# Design review of an antibody Fv against HspQ

The target was the bacterial heat shock protein HspQ: MQQSRAKFGIGQLVRHKLFHYRGVVVDADPVFQGSPEWYEQMAQSQPPKDRPWYHVLVDNADYQTYVAERNLDLDTSGEPINHPAVELLFDDLHEGVYRRQGSIN

The starting Fv, with VH and VL each numbered sequentially, was: VH: QVQLVQSGAEVKKPGASVKVSCKASGYTNKFDQMNWVRQAPRQGLEWMGMIIRGVDYARYAQKFKDRVTMTRDTSTSTVYMELSSLRSEDTAVYYCARKESDKFFDTPLKYWGQGTLVTVSS VL: DIVMTQTPLSLSVTPGQPASISCRSSESLLSKIEQVFLYWYLHKPGQPPQLLIYLAFLRLSGVPDRFSGSGSGTDFTLKISRVEAEDVGVYYCMQHYQGQNTFGGGTKVEIK

All structures and effects on binding described here were computed, and none was measured.

## CDR-H3 at target Tyr63 and Tyr66

The first variant, VH Asp106Thr, amounted to a non-event for predicted binding. In the starting design, this CDR-H3 aspartate rested against target Tyr63. Threonine, neutral and branched, made no lasting contact with the target, and the hydrogen bond from VH Lys99 to the backbone of target Asp62 also disappeared. Neither interaction seemed to contribute much, and the starting design remained the incumbent.

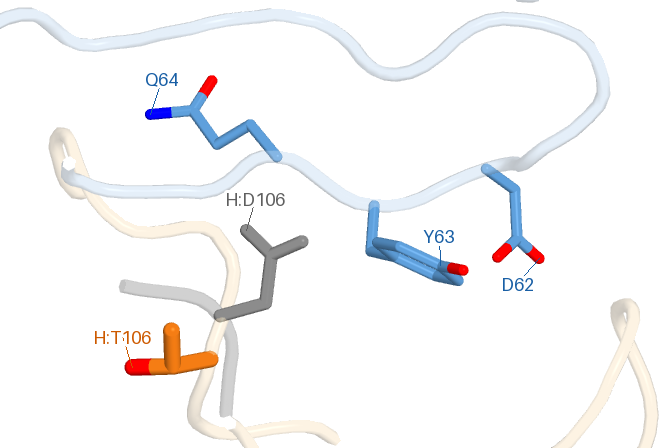
VH Asp106Thr is shown with the old side chain in gray, the new one in orange, and target Asp62, Tyr63 and Gln64 in blue. Each close-up shows one of several predicted models, with close polar atoms joined by dashes; the text goes by what most predictions agree on, which may be fewer bonds.

With VH Asp106Ser in place, the binder was predicted to track the incumbent closely. The smaller serine likewise gave up target Tyr63, and VH Lys99 again lost its hydrogen bond, while VL Leu58 picked up a contact with target Gln41. Together, the two substitutions suggested that this position did not need a negative charge. Neither was kept.

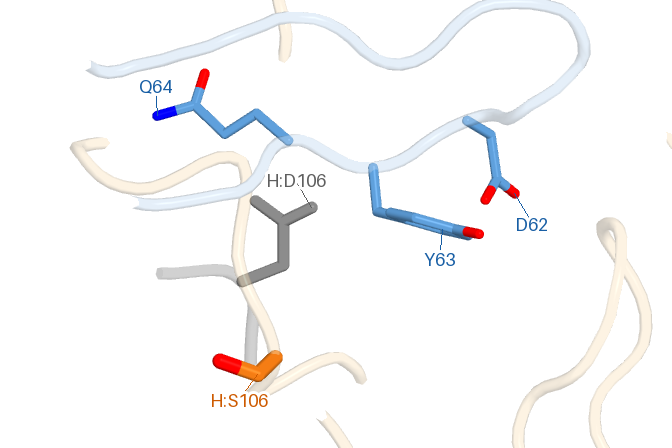
VH Asp106Ser is shown beside target Asp62, Tyr63 and Gln64.

Next to the incumbent, the VH Phe104Leu variant was predicted to bind about equally well. The phenylalanine had lain against target Gln33, Gly34, His55 and Tyr66. Leucine held all of these except His55, which VH Lys103 now touched, and the VH Lys99 hydrogen bond was lost. An aliphatic side chain could apparently cover this surface in place of a ring, but it offered no advantage and was not adopted.

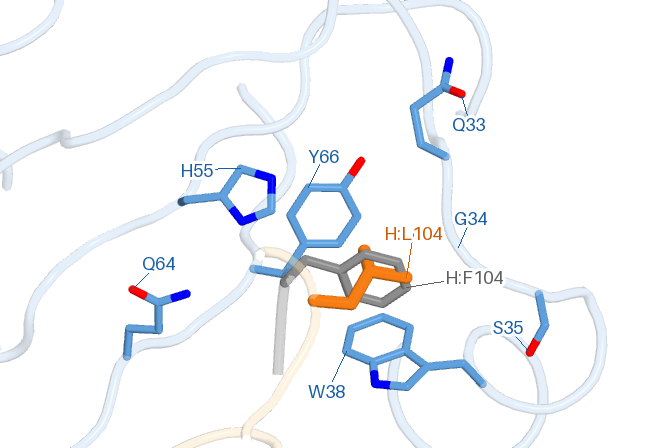
VH Phe104Leu is shown among target residues including Gln33, Gly34, His55 and Tyr66.

VH Phe104Tyr gave a predicted hit comparable to the incumbent. Tyrosine preserved the ring and its contacts with target Gln33, His55 and Tyr66, although the Gly34 contact and the VH Lys99 hydrogen bond dropped away. The added hydroxyl found no hydrogen-bond partner on the target. The site appeared to accept several bulky, largely nonpolar side chains, and phenylalanine stayed.

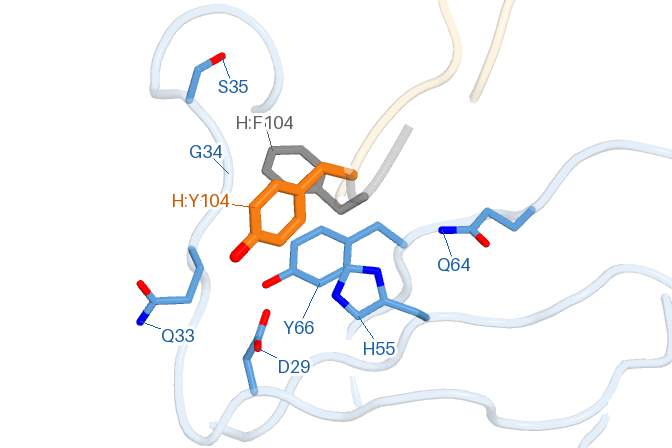
VH Phe104Tyr is shown with nearby target residues including Gln33, Gly34, His55 and Tyr66.

## The VL loops at target Phe19 and the Met42 helix

As modelled, VL Glu34Ser made no real difference to binding. This CDR-L1 glutamate leaned on target Phe19, and serine did the same despite being shorter and uncharged. The carboxylate had no polar partner on the target in this design, which probably explained why it could be spared. The incumbent kept its glutamate.

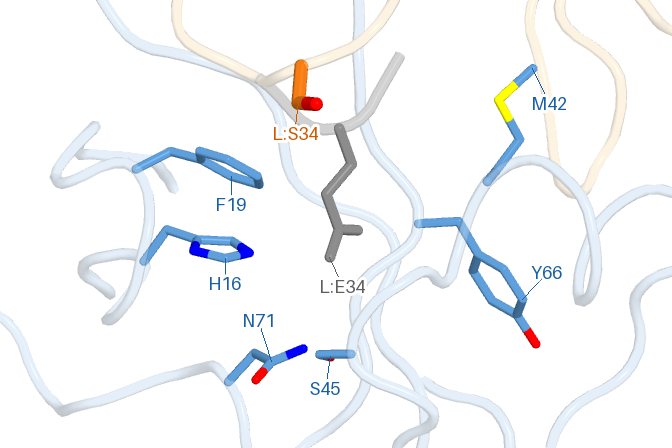
VL Glu34Ser is shown with target Phe19 and surrounding residues including His16 and Met42.

Carrying VL Phe57His, the binder was expected to underperform the incumbent. In CDR-L2, phenylalanine had covered Gln41 and Met42 on a target helix, whereas histidine only grazed Gln41. Its neighbor VL Leu58 also lost touch with target Trp38. Elsewhere, VH Lys103 gained a salt bridge to target Asp27 and a contact with His55, and VL Lys32 formed a hydrogen bond to the backbone of target Asp59. These gains evidently did not make up for putting a smaller, more polar ring on a partly hydrophobic surface, and the mutation was dropped.

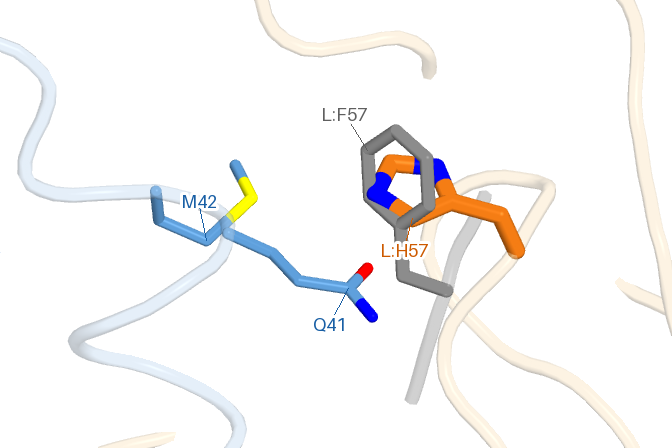
VL Phe57His is shown opposite target Gln41 and Met42.

Compared with the incumbent, the VL Leu55Met variant bound about as well in the prediction. Leucine at this CDR-L2 position touched target Met42, and so did methionine. Exchanging one medium-sized hydrophobic side chain for a more flexible one reached nothing new, and leucine was retained.

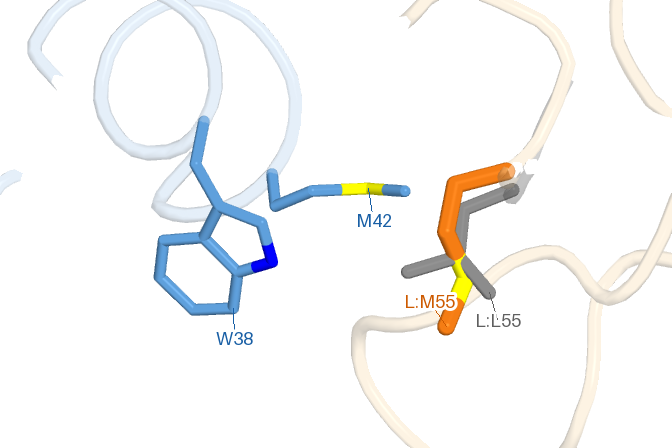
VL Leu55Met is shown next to target Trp38 and Met42.

The binder with VL Gln35Tyr was a far stronger predicted hit than the incumbent. Glutamine in this part of CDR-L1 had touched only target Thr65. Tyrosine kept that contact, extended to Trp38 and Met42 on the target helix, and formed a hydrogen bond to the backbone of target Tyr66. Its chemistry seemed well matched to the site, with a rigid ring for the nonpolar side chains and a hydroxyl for the backbone of the strand.

The changes spread beyond the mutated residue. VL Glu34 now lay against target Tyr21 and formed a hydrogen bond with it, and VH Lys103 came into contact with target His55. This variant became the incumbent.

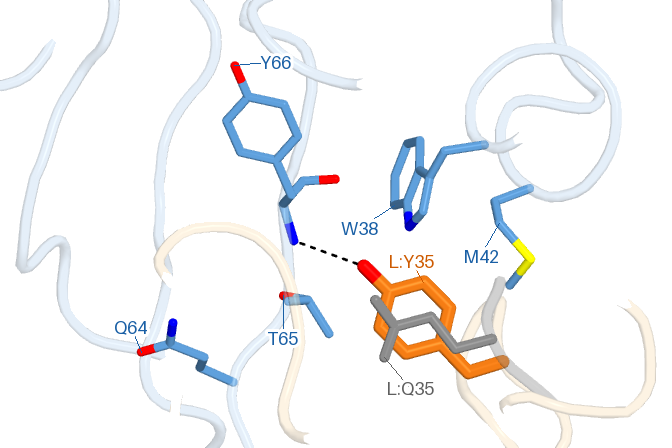
VL Gln35Tyr is shown with target Trp38, Met42, Gln64, Thr65 and Tyr66.

## CDR-H2 at the target Leu88 helix

On the new incumbent, VH Val55Ala read as neutral for predicted binding. Valine had contacted target Glu87 and Leu88, while alanine reached only Leu88, and VH Phe31 gained a contact with target Leu89. Either the Glu87 contact mattered little or the new one offset its loss. Valine was carried forward.

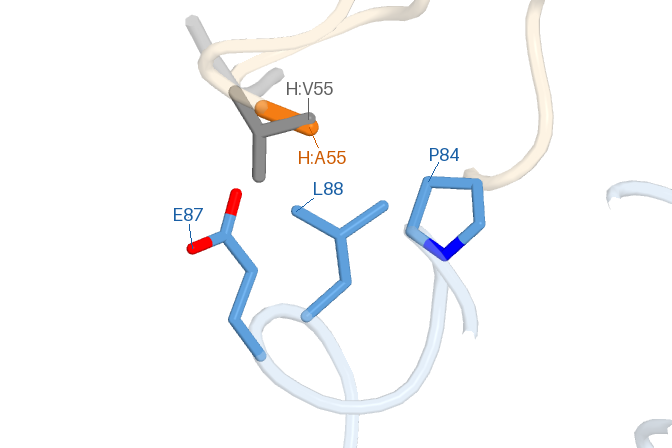
VH Val55Ala is shown facing target Pro84, Glu87 and Leu88.

## CDR-L1 at target Tyr21 and the Tyr66 backbone

With VL Glu34Gly included, predicted binding fell below that of the incumbent. By this stage the glutamate lay against target Phe19, Tyr21 and Thr65 and made its hydrogen bond to Tyr21. Glycine retained only a faint contact with Phe19, and the adjacent VL Tyr35 lost target Trp38, so the mutation was not kept.

Serine had been tolerated here, but in a design where the glutamate did not yet engage Tyr21. The position may have become more important once VL Tyr35 was present, or glycine may have loosened the loop in a way that serine did not. Because the backgrounds differed, these explanations could not be separated.

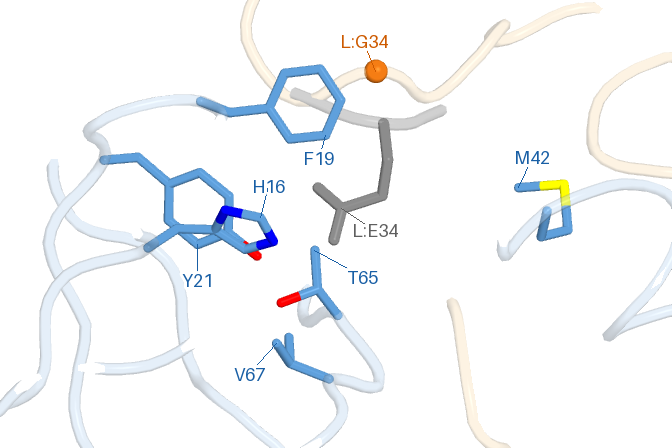
VL Glu34Gly is shown with target residues including His16, Phe19, Tyr21 and Thr65.

Set against the incumbent, the VL Tyr35Met variant was predicted to bind far worse. Methionine still touched target Met42 and Thr65 but lost both Trp38 and the hydrogen bond to the Tyr66 backbone. VL Glu34 also let go of target Tyr21, and VL Leu55 came away from target Met42. A flexible hydrophobic chain appeared insufficient to hold this region in place, and tyrosine stayed.

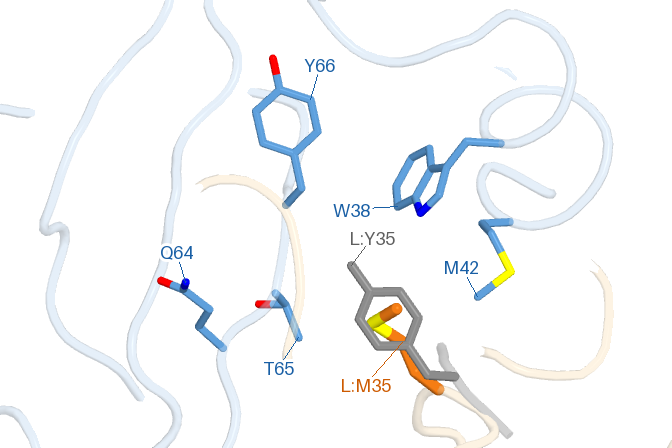
VL Tyr35Met is shown alongside target Trp38, Met42, Gln64, Thr65 and Tyr66.

VL Tyr35Phe produced a far weaker predicted hit than the incumbent. Phenylalanine preserved the ring contacts with target Trp38, Met42 and Thr65, but the hydrogen bond to the Tyr66 backbone was gone, and VL Glu34 no longer packed against target Tyr21. Since the mutation removed only the hydroxyl, it was the clearest evidence that this group, most likely through its bond to the backbone, supplied much of the benefit of tyrosine. The incumbent was unchanged.

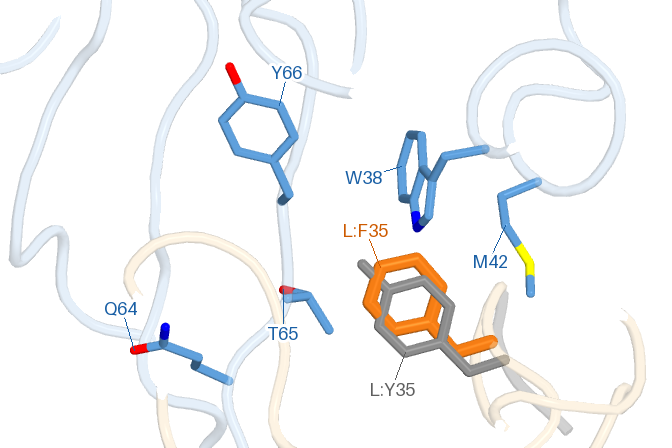
VL Tyr35Phe is shown amid target Trp38, Met42, Gln64, Thr65 and Tyr66.

## CDR-H3 at target Asp27 and Asp29

VH Lys103Arg counted as a loss for predicted binding. In the incumbent, the lysine formed a salt bridge with target Asp29, rested on His55, and made hydrogen bonds involving backbone atoms with His55 and Gln64. Arginine kept all of this and added a salt bridge to target Asp27, as its broad guanidinium group allows. The contacts therefore did not explain the decline. Lysine was retained.

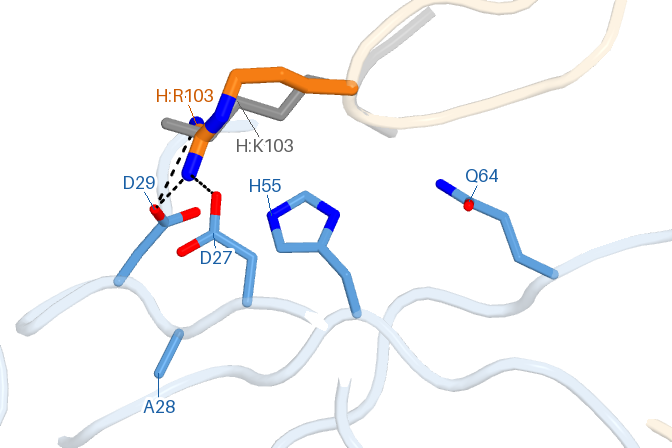
VH Lys103Arg is shown with target Asp27, Ala28, Asp29, His55 and Gln64.

## The VL loops at target Trp38 and Tyr63

As long as it carried VL Leu58Trp, the binder was expected to trail the incumbent. The CDR-L2 leucine sat on target Trp38, Gln41 and Met42, and tryptophan extended that footprint to Glu37. Farther away, VH Phe31 met target Leu89, and hydrogen bonds appeared from VH Gln33 to target Asp62 and from VH Tyr57 to target Asn82. However, VL Ile33 and VL Glu34 both lost their hold on target Tyr21, including the glutamate's hydrogen bond. The bulky indole may have shifted the Fv at the expense of CDR-L1, and leucine stayed.

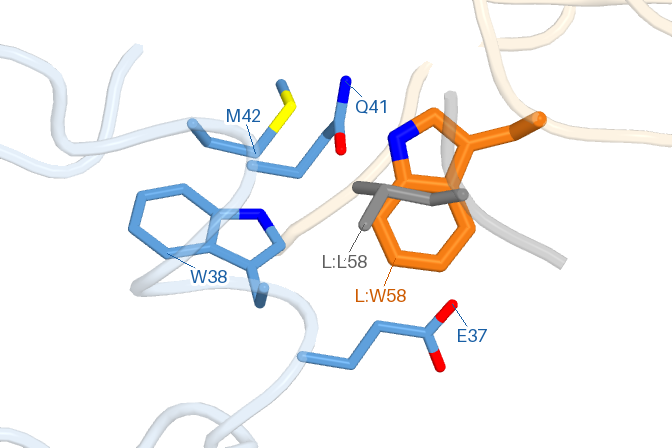
VL Leu58Trp is shown against target Glu37, Trp38, Gln41 and Met42.

Relative to the incumbent, the VL Ile33Val variant was predicted to bind better. Isoleucine in CDR-L1 had touched target Tyr21 and Tyr63. Valine, although one carbon smaller, kept both and added target Val58 and Thr65. Next to it, VL Lys32 gained hydrogen bonds to the backbone of target Asp59 and Asn60. Trimming the side chain while keeping its branched shape probably let the loop settle closer to the target. This variant became the incumbent.

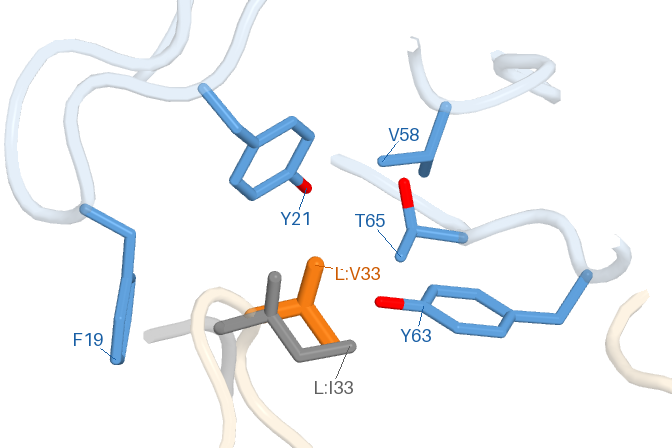
VL Ile33Val is shown with target Phe19, Tyr21, Val58, Tyr63 and Thr65.

## The whole interface

The best design was the starting Fv with VL Gln35Tyr + VL Ile33Val. Its predicted binding was far better than at the start, and its interface was modelled with confidence.

Its sequence was: VH: QVQLVQSGAEVKKPGASVKVSCKASGYTNKFDQMNWVRQAPRQGLEWMGMIIRGVDYARYAQKFKDRVTMTRDTSTSTVYMELSSLRSEDTAVYYCARKESDKFFDTPLKYWGQGTLVTVSS VL: DIVMTQTPLSLSVTPGQPASISCRSSESLLSKVEYVFLYWYLHKPGQPPQLLIYLAFLRLSGVPDRFSGSGSGTDFTLKISRVEAEDVGVYYCMQHYQGQNTFGGGTKVEIK

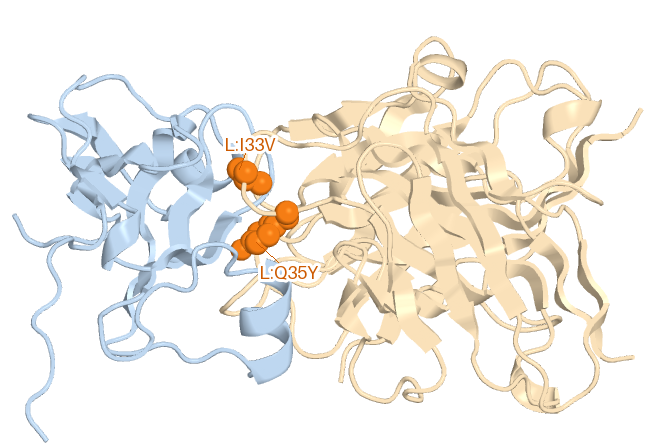
The final complex is shown with the target in pale blue, the binder in pale orange, and the side chains of VL Gln35Tyr + VL Ile33Val as orange spheres.

The predictions favored a binder anchored through CDR-L1. The strongest preference was for tyrosine at VL 35, with its ring against target Trp38, Met42 and Thr65 and its hydroxyl available to the Tyr66 backbone. Beside it, they favored a compact valine at VL 33 and supported keeping glutamate at VL 34, which in the final design formed hydrogen bonds with target His16 and Tyr21. Along the target Met42 helix, hydrophobic CDR-L2 residues fared well: leucine or methionine at VL 55, phenylalanine at VL 57 and leucine at VL 58.

VH was more permissive where it was tested. Lysine was preferred to arginine at VH 103, but VH 104 accepted phenylalanine, leucine or tyrosine, VH 106 accepted small polar residues, and VH 55 tolerated alanine.

The changes to avoid were replacing VL Tyr35, even with phenylalanine, and placing glycine at VL 34, histidine at VL 57 or tryptophan at VL 58. An extra salt bridge or a wider footprint did not by itself improve predicted binding, and both gains came with a closer fit of CDR-L1 to the target's side chains and backbone.